# Side-chain choices for a minibinder against a bacterial DNA-binding protein

The target is a bacterial DNA-binding protein, or possibly one domain of it: MKNIHTNFMAEYILKLTGEYASANRIHDVLNLSLSFTYTLVNNNKVRNRVKNGRTEYNMEDFLRSLELSYNNKPISNPLTKEDFEINNFHNWEARNDIEKYLEKLLLDELGQFTCIKDLVEMFKVSKTIWYEALEEGKIMYFTISSRKIIVTRSLLPFLREALSERY

Its mostly helical site combines hydrophobic residues with several acidic side chains. The starting binder is a 78-residue miniprotein that meets it with two helices: MTREERLEIFREVARRLEAAEAPFKRALRELRAARSAVPPGSPKSRALKAAIDDVSLRRGVFRYLAKKIRRYLEENER

Every structure and outcome described here is computed rather than measured. Each mutant is compared with the parent sequence, meaning the best design so far. Replacements are always in the binder, and residues numbered 97 or higher belong to the target.

## Helix 2 and the surface around target Phe123

The first mutant is G60F/V61S. Binder Gly60 only grazes target Phe123 and Val125, while Val61 rests against Phe123 and Leu159. Predicted binding is sharply reduced, and no reliable pose emerges. The ring may not fit where glycine sits, and serine probably gives up useful hydrophobic packing.

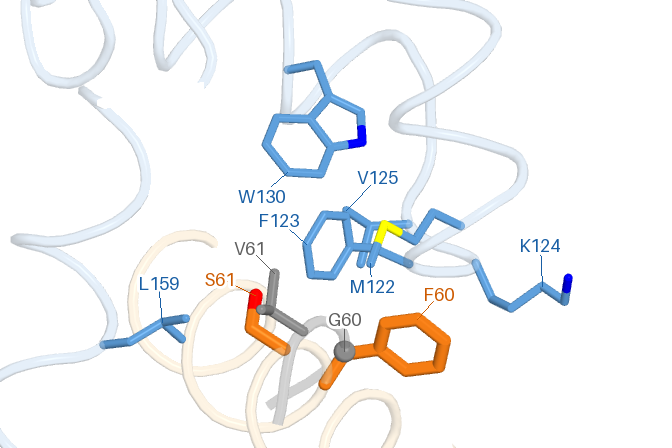
G60F/V61S near target Phe123, Val125 and Leu159, with old side chains in gray, new ones in orange and target residues in blue. Only one of the repeated predictions is pictured each time, with dashes for its possible hydrogen bonds; the text goes by what most predictions agree on, which may be fewer bonds.

In S56N/L57V, the binder's Ser56 starts out brushing target Val125 and Ile129, and Leu57 lies against both of these and Trp130. The modelled interface deteriorates. Asn56 skims Val125, while Val57 contacts Ile129, Trp130 and Phe158. The shorter, β-branched valine may fill this space less well.

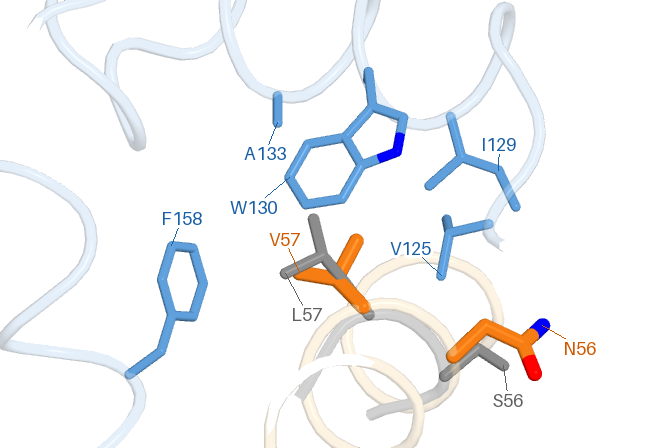
S56N/L57V beside target Val125, Ile129, Trp130 and Phe158.

D53P/Y64F replaces Asp53, which touches target Ile129 near the like-charged Glu132, and Tyr64, which covers Met122 and Phe123 and hydrogen-bonds to Glu109. This is a poorer predicted binder, with no dependable placement. Proline may distort helix 2, and phenylalanine lacks the hydrogen-bonding hydroxyl, so either could contribute.

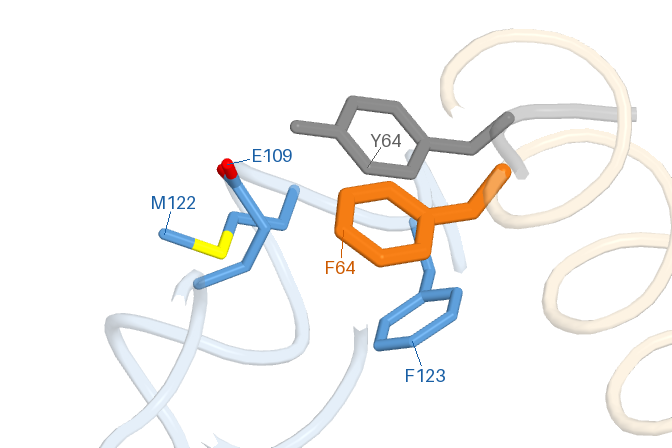
Y64F with target Glu109, Met122 and Phe123.

E12G/G60F changes two lightly engaged residues: Glu12 on helix 1, beside target Tyr167, and Gly60, beside Phe123 and Val125. The calculation strongly disfavors it and settles on no clear pose. Seeing G60F again casts suspicion on bulk there, although a new glycine could also weaken helix 1.

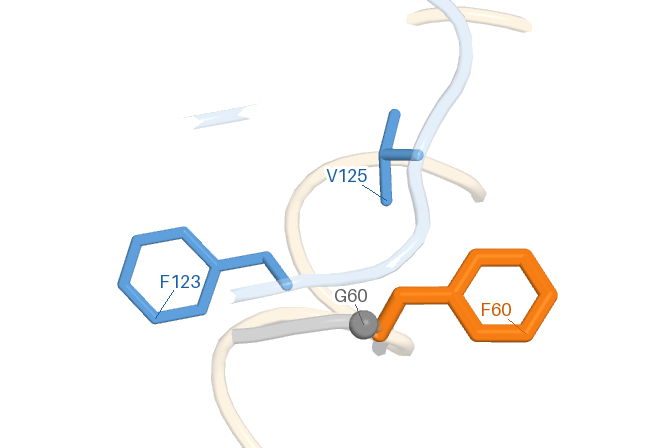
G60F next to target Phe123 and Val125.

## Helix 2 from target Leu105 to Glu161

L57W/K68D alters Leu57, on the target's Val125, Ile129 and Trp130, and Lys68, which lies along Leu105 and forms a salt bridge with Glu109. Predicted binding is greatly reduced, and the binder cannot be placed with confidence. Tryptophan is plausibly too large, and aspartate would bring a negative charge toward Glu109.

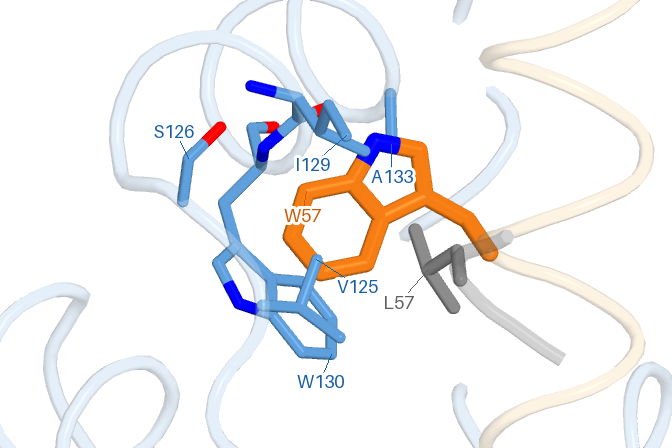
L57W laid onto the parent's pose, near target Val125, Ile129 and Trp130.

L65W/K68R changes the same lysine together with Leu65, which contacts target Leu102 and Leu159. The modelled interface improves, and this mutant becomes the parent sequence. Trp65 keeps both leucines and adds Leu105 and Leu106, while Arg68 retains the salt bridge and also lies against Glu109. The broad indole probably fills the leucine-lined surface better, though arginine may share the credit.

Elsewhere, binder Met1 and Arg6 pick up target Ile98 and Tyr101, respectively. Binder Leu57 loses Val125, and Tyr64 loses its hydrogen bond to Glu109.

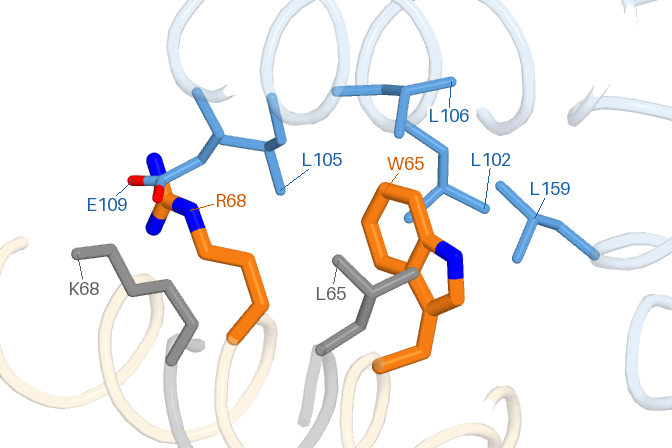
L65W/K68R among target Leu102, Leu105, Leu106, Glu109 and Leu159.

Next is V61L/F62Y. In the current parent, Val61 touches target Phe123 and Phe158, and Phe62 leans on Glu161. The pair is favored by the calculation, and both replacements are carried forward. Leu61 meets the same two rings, Tyr62 hydrogen-bonds to Glu161, and binder Val13 gains target Tyr167. Snugger packing, the added polar contact or both could explain the gain.

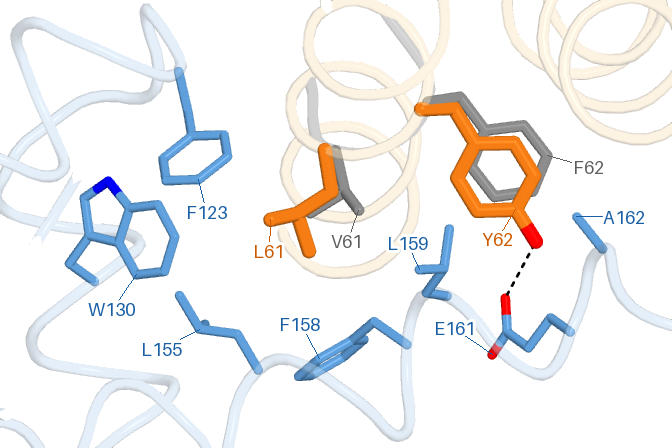
V61L/F62Y with target Phe123, Phe158 and Glu161.

## Helix 1 together with helix 2

R16F/G60Y replaces Arg16, which hydrogen-bonds to the backbone of target Ala162, and Gly60, still close to Phe123 and Val125. The result is a much poorer predicted binder without a trustworthy pose. Phenylalanine cannot make that hydrogen bond, and an aromatic ring at position 60 again seems likely to crowd the interface.

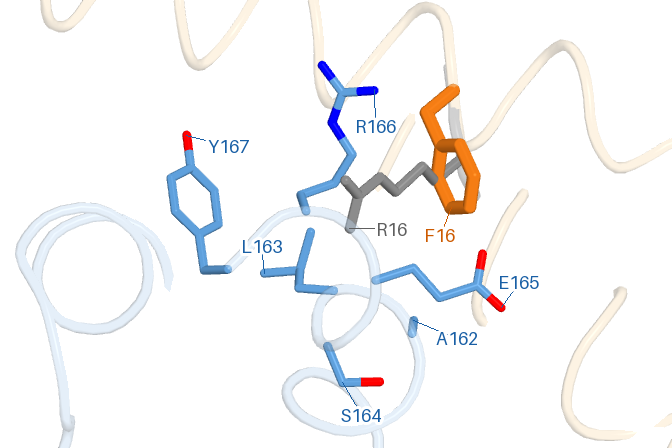
R16F beside the target segment from Ala162 to Tyr167.

For L17F/Y64K, the old contacts are binder Leu17 with target Ala162, and binder Tyr64 with Met122 and Phe123. Predicted binding is steeply reduced, leaving no convincing arrangement to inspect. Lysine probably substitutes poorly for a flat ring on this nonpolar patch, and Phe17 may be too bulky.

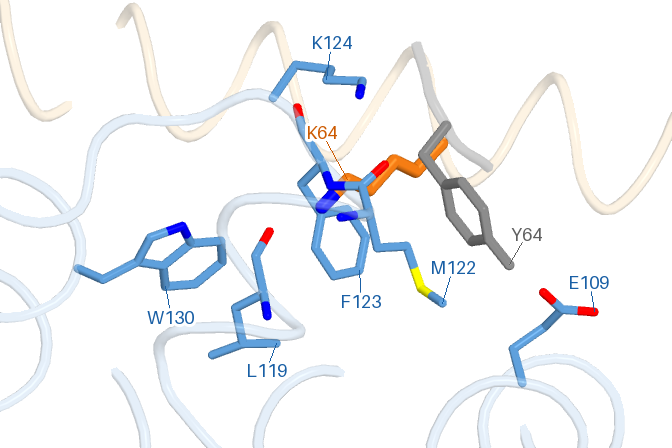
Y64K superimposed on the parent's pose, with target Glu109, Met122 and Phe123.

R6I/Y72W exchanges Arg6, which rests on and hydrogen-bonds to target Tyr101, and Tyr72, which touches Leu105. Predicted binding is essentially unchanged, so the parent stays. Ile6 contacts Ile98 and Tyr101, and Trp72 remains on Leu105. The new packing may be offset by the missing hydrogen bond and by contacts lost at binder Val13, Trp65 and Arg68.

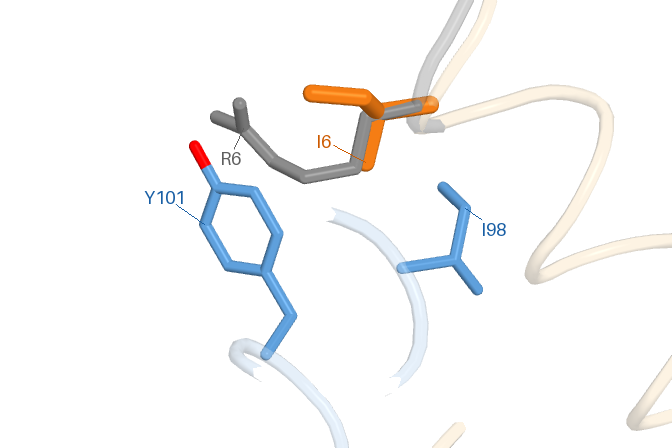
R6I near target Ile98 and Tyr101.

I9A/R70W involves Ile9, which sits against target Ile98 and Tyr167, and Arg70, which has no consistent target contact. Predicted binding is improved, making this the new parent sequence. Ala9 hardly reaches Ile98, and Trp70 has no steady partner either, so their own contacts do not explain the result.

A smaller residue 9 may let helix 1 settle differently. Binder Arg6 gains a salt bridge to target Asp97, Phe10 gains Asp97 and Val13 gains Ile98, while they give up packing against Tyr101, Leu102 and Leu163, respectively. A contribution from Trp70 cannot be excluded.

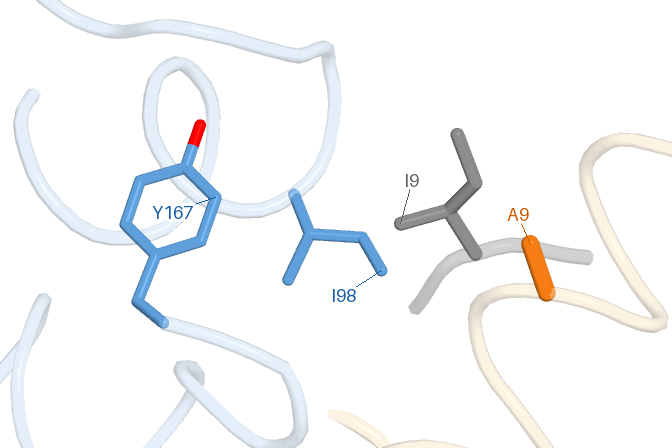
I9A with target Ile98 and Tyr167.

## The charged rim and the hydrophobic center

D53T/R68N removes two binder charges: Asp53, against target Ile129, and Arg68, which touches Leu105 and pairs with Glu109. The calculation shows no real preference, and the parent is kept. Thr53 contacts Glu132, Ala133 and Lys138, while Asn68 keeps only Leu105. Binder Tyr64 also loses its Glu109 hydrogen bond, which had returned in the parent. Gains around position 53 may balance the lost salt bridge.

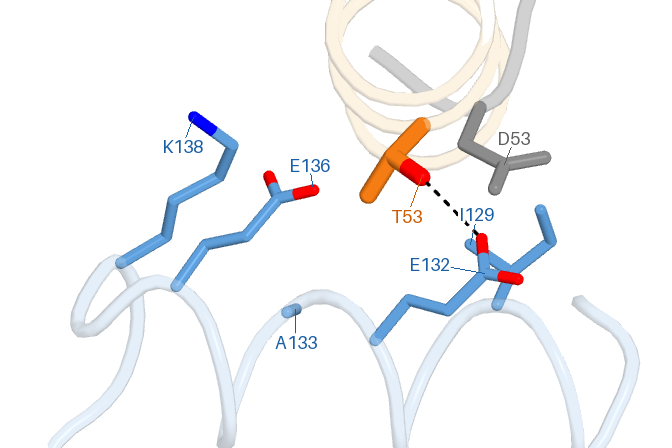
D53T among target Ile129, Glu132, Ala133 and Lys138.

V13A/W65F trims Val13, on target Ile98, and Trp65, now against Leu102, Phe158, Leu159 and Ala162. Predicted binding is about the same, and neither replacement is adopted. Ala13 still reaches Ile98, and Phe65 contacts Leu102, Leu106 and Leu159, suggesting that a smaller aromatic can serve here.

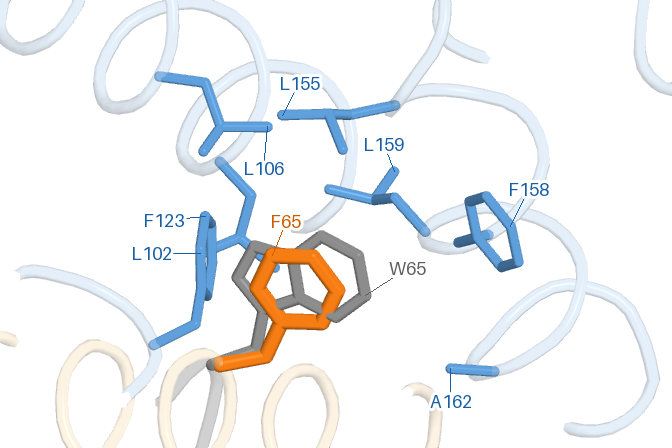
W65F with target Leu102, Leu106, Phe158 and Leu159.

In D54E/L61I, Asp54 begins in a salt bridge with target Lys138, and Leu61 lies against Phe123 and Phe158. The modelled interface deteriorates markedly. Glu54 keeps the bridge and Ile61 adds Trp130 to the same two rings, but binder Trp65 loses Phe158 and Ala162. The longer acid or the β-branch may shift the helix, though the contacts hardly account for so large a drop.

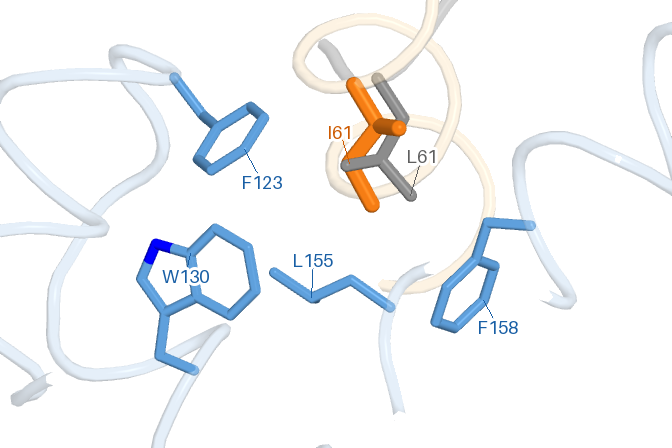
L61I beside target Phe123, Trp130 and Phe158.

L17E/L57I replaces Leu17, on target Ala162, and Leu57, on Trp130 and Phe158. It is heavily disfavored by the calculation. Glu17 only brushes Leu163, while Ile57 touches Ile129, Trp130 and Phe158. Binder Trp65 loses Ala162, and new contacts from binder Tyr64 and Arg71 to Glu109 do not compensate. Likely costs are a charge at a nonpolar contact and, as with valine, β-branching at position 57.

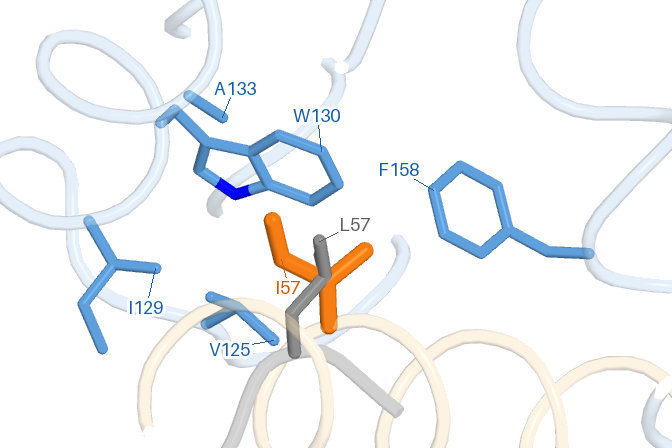
L57I near target Ile129, Trp130 and Phe158.

## The whole interface

The best design carries I9A/V61L/F62Y/L65W/K68R/R70W. It is a far better predicted binder than the start and has a confidently modelled interface: MTREERLEAFREVARRLEAAEAPFKRALRELRAARSAVPPGSPKSRALKAAIDDVSLRRGLYRYWAKRIWRYLEENER

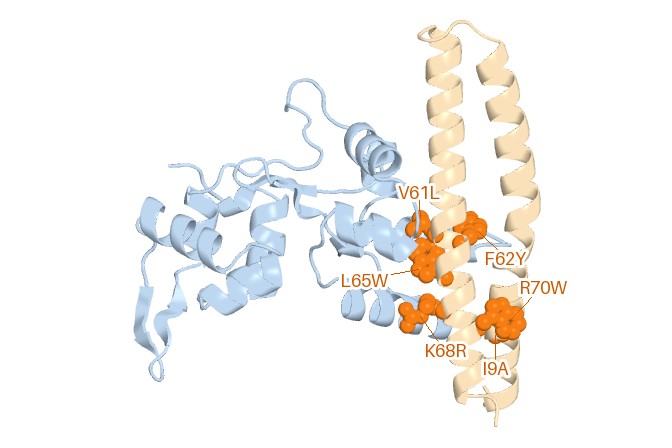
The final complex, with the target in pale blue, the binder in pale orange and side chains that differ from the start as orange spheres.

Because the replacements come in pairs, preferences at single positions remain inferences. The predictions favor a hydrophobic stripe along binder helix 2. Leucines at 57 and 61 cover the target's Phe123, Trp130 and Phe158, Tyr64 lies over Met122 and Phe123, and an aromatic at 65, either tryptophan or phenylalanine, meets Leu102 and Leu159. On helix 1, they favor Phe10 and a small nonpolar residue 13 against target Ile98, with Leu17 on Ala162. Alanine suffices at 9.

Around this center, binder Arg6, Asp54, Arg58 and Arg68 pair with target Asp97, Lys138, Glu161 and Glu109, respectively, although the last bridge appears dispensable alongside D53T. Binder Tyr62 ends up against Ala162, so its earlier hydrogen bond may not be essential.

The calculations disfavor mutants with an aromatic at 60, β-branched residues at 57 or 61, tryptophan at 57, serine at 61, aspartate at 68, or proline or glycine introduced into a helix. The same holds for the tested replacements of Arg16, Leu17, Asp54 and Tyr64. They favor keeping Gly60 and surrounding it with well-fitted leucines and aromatic rings.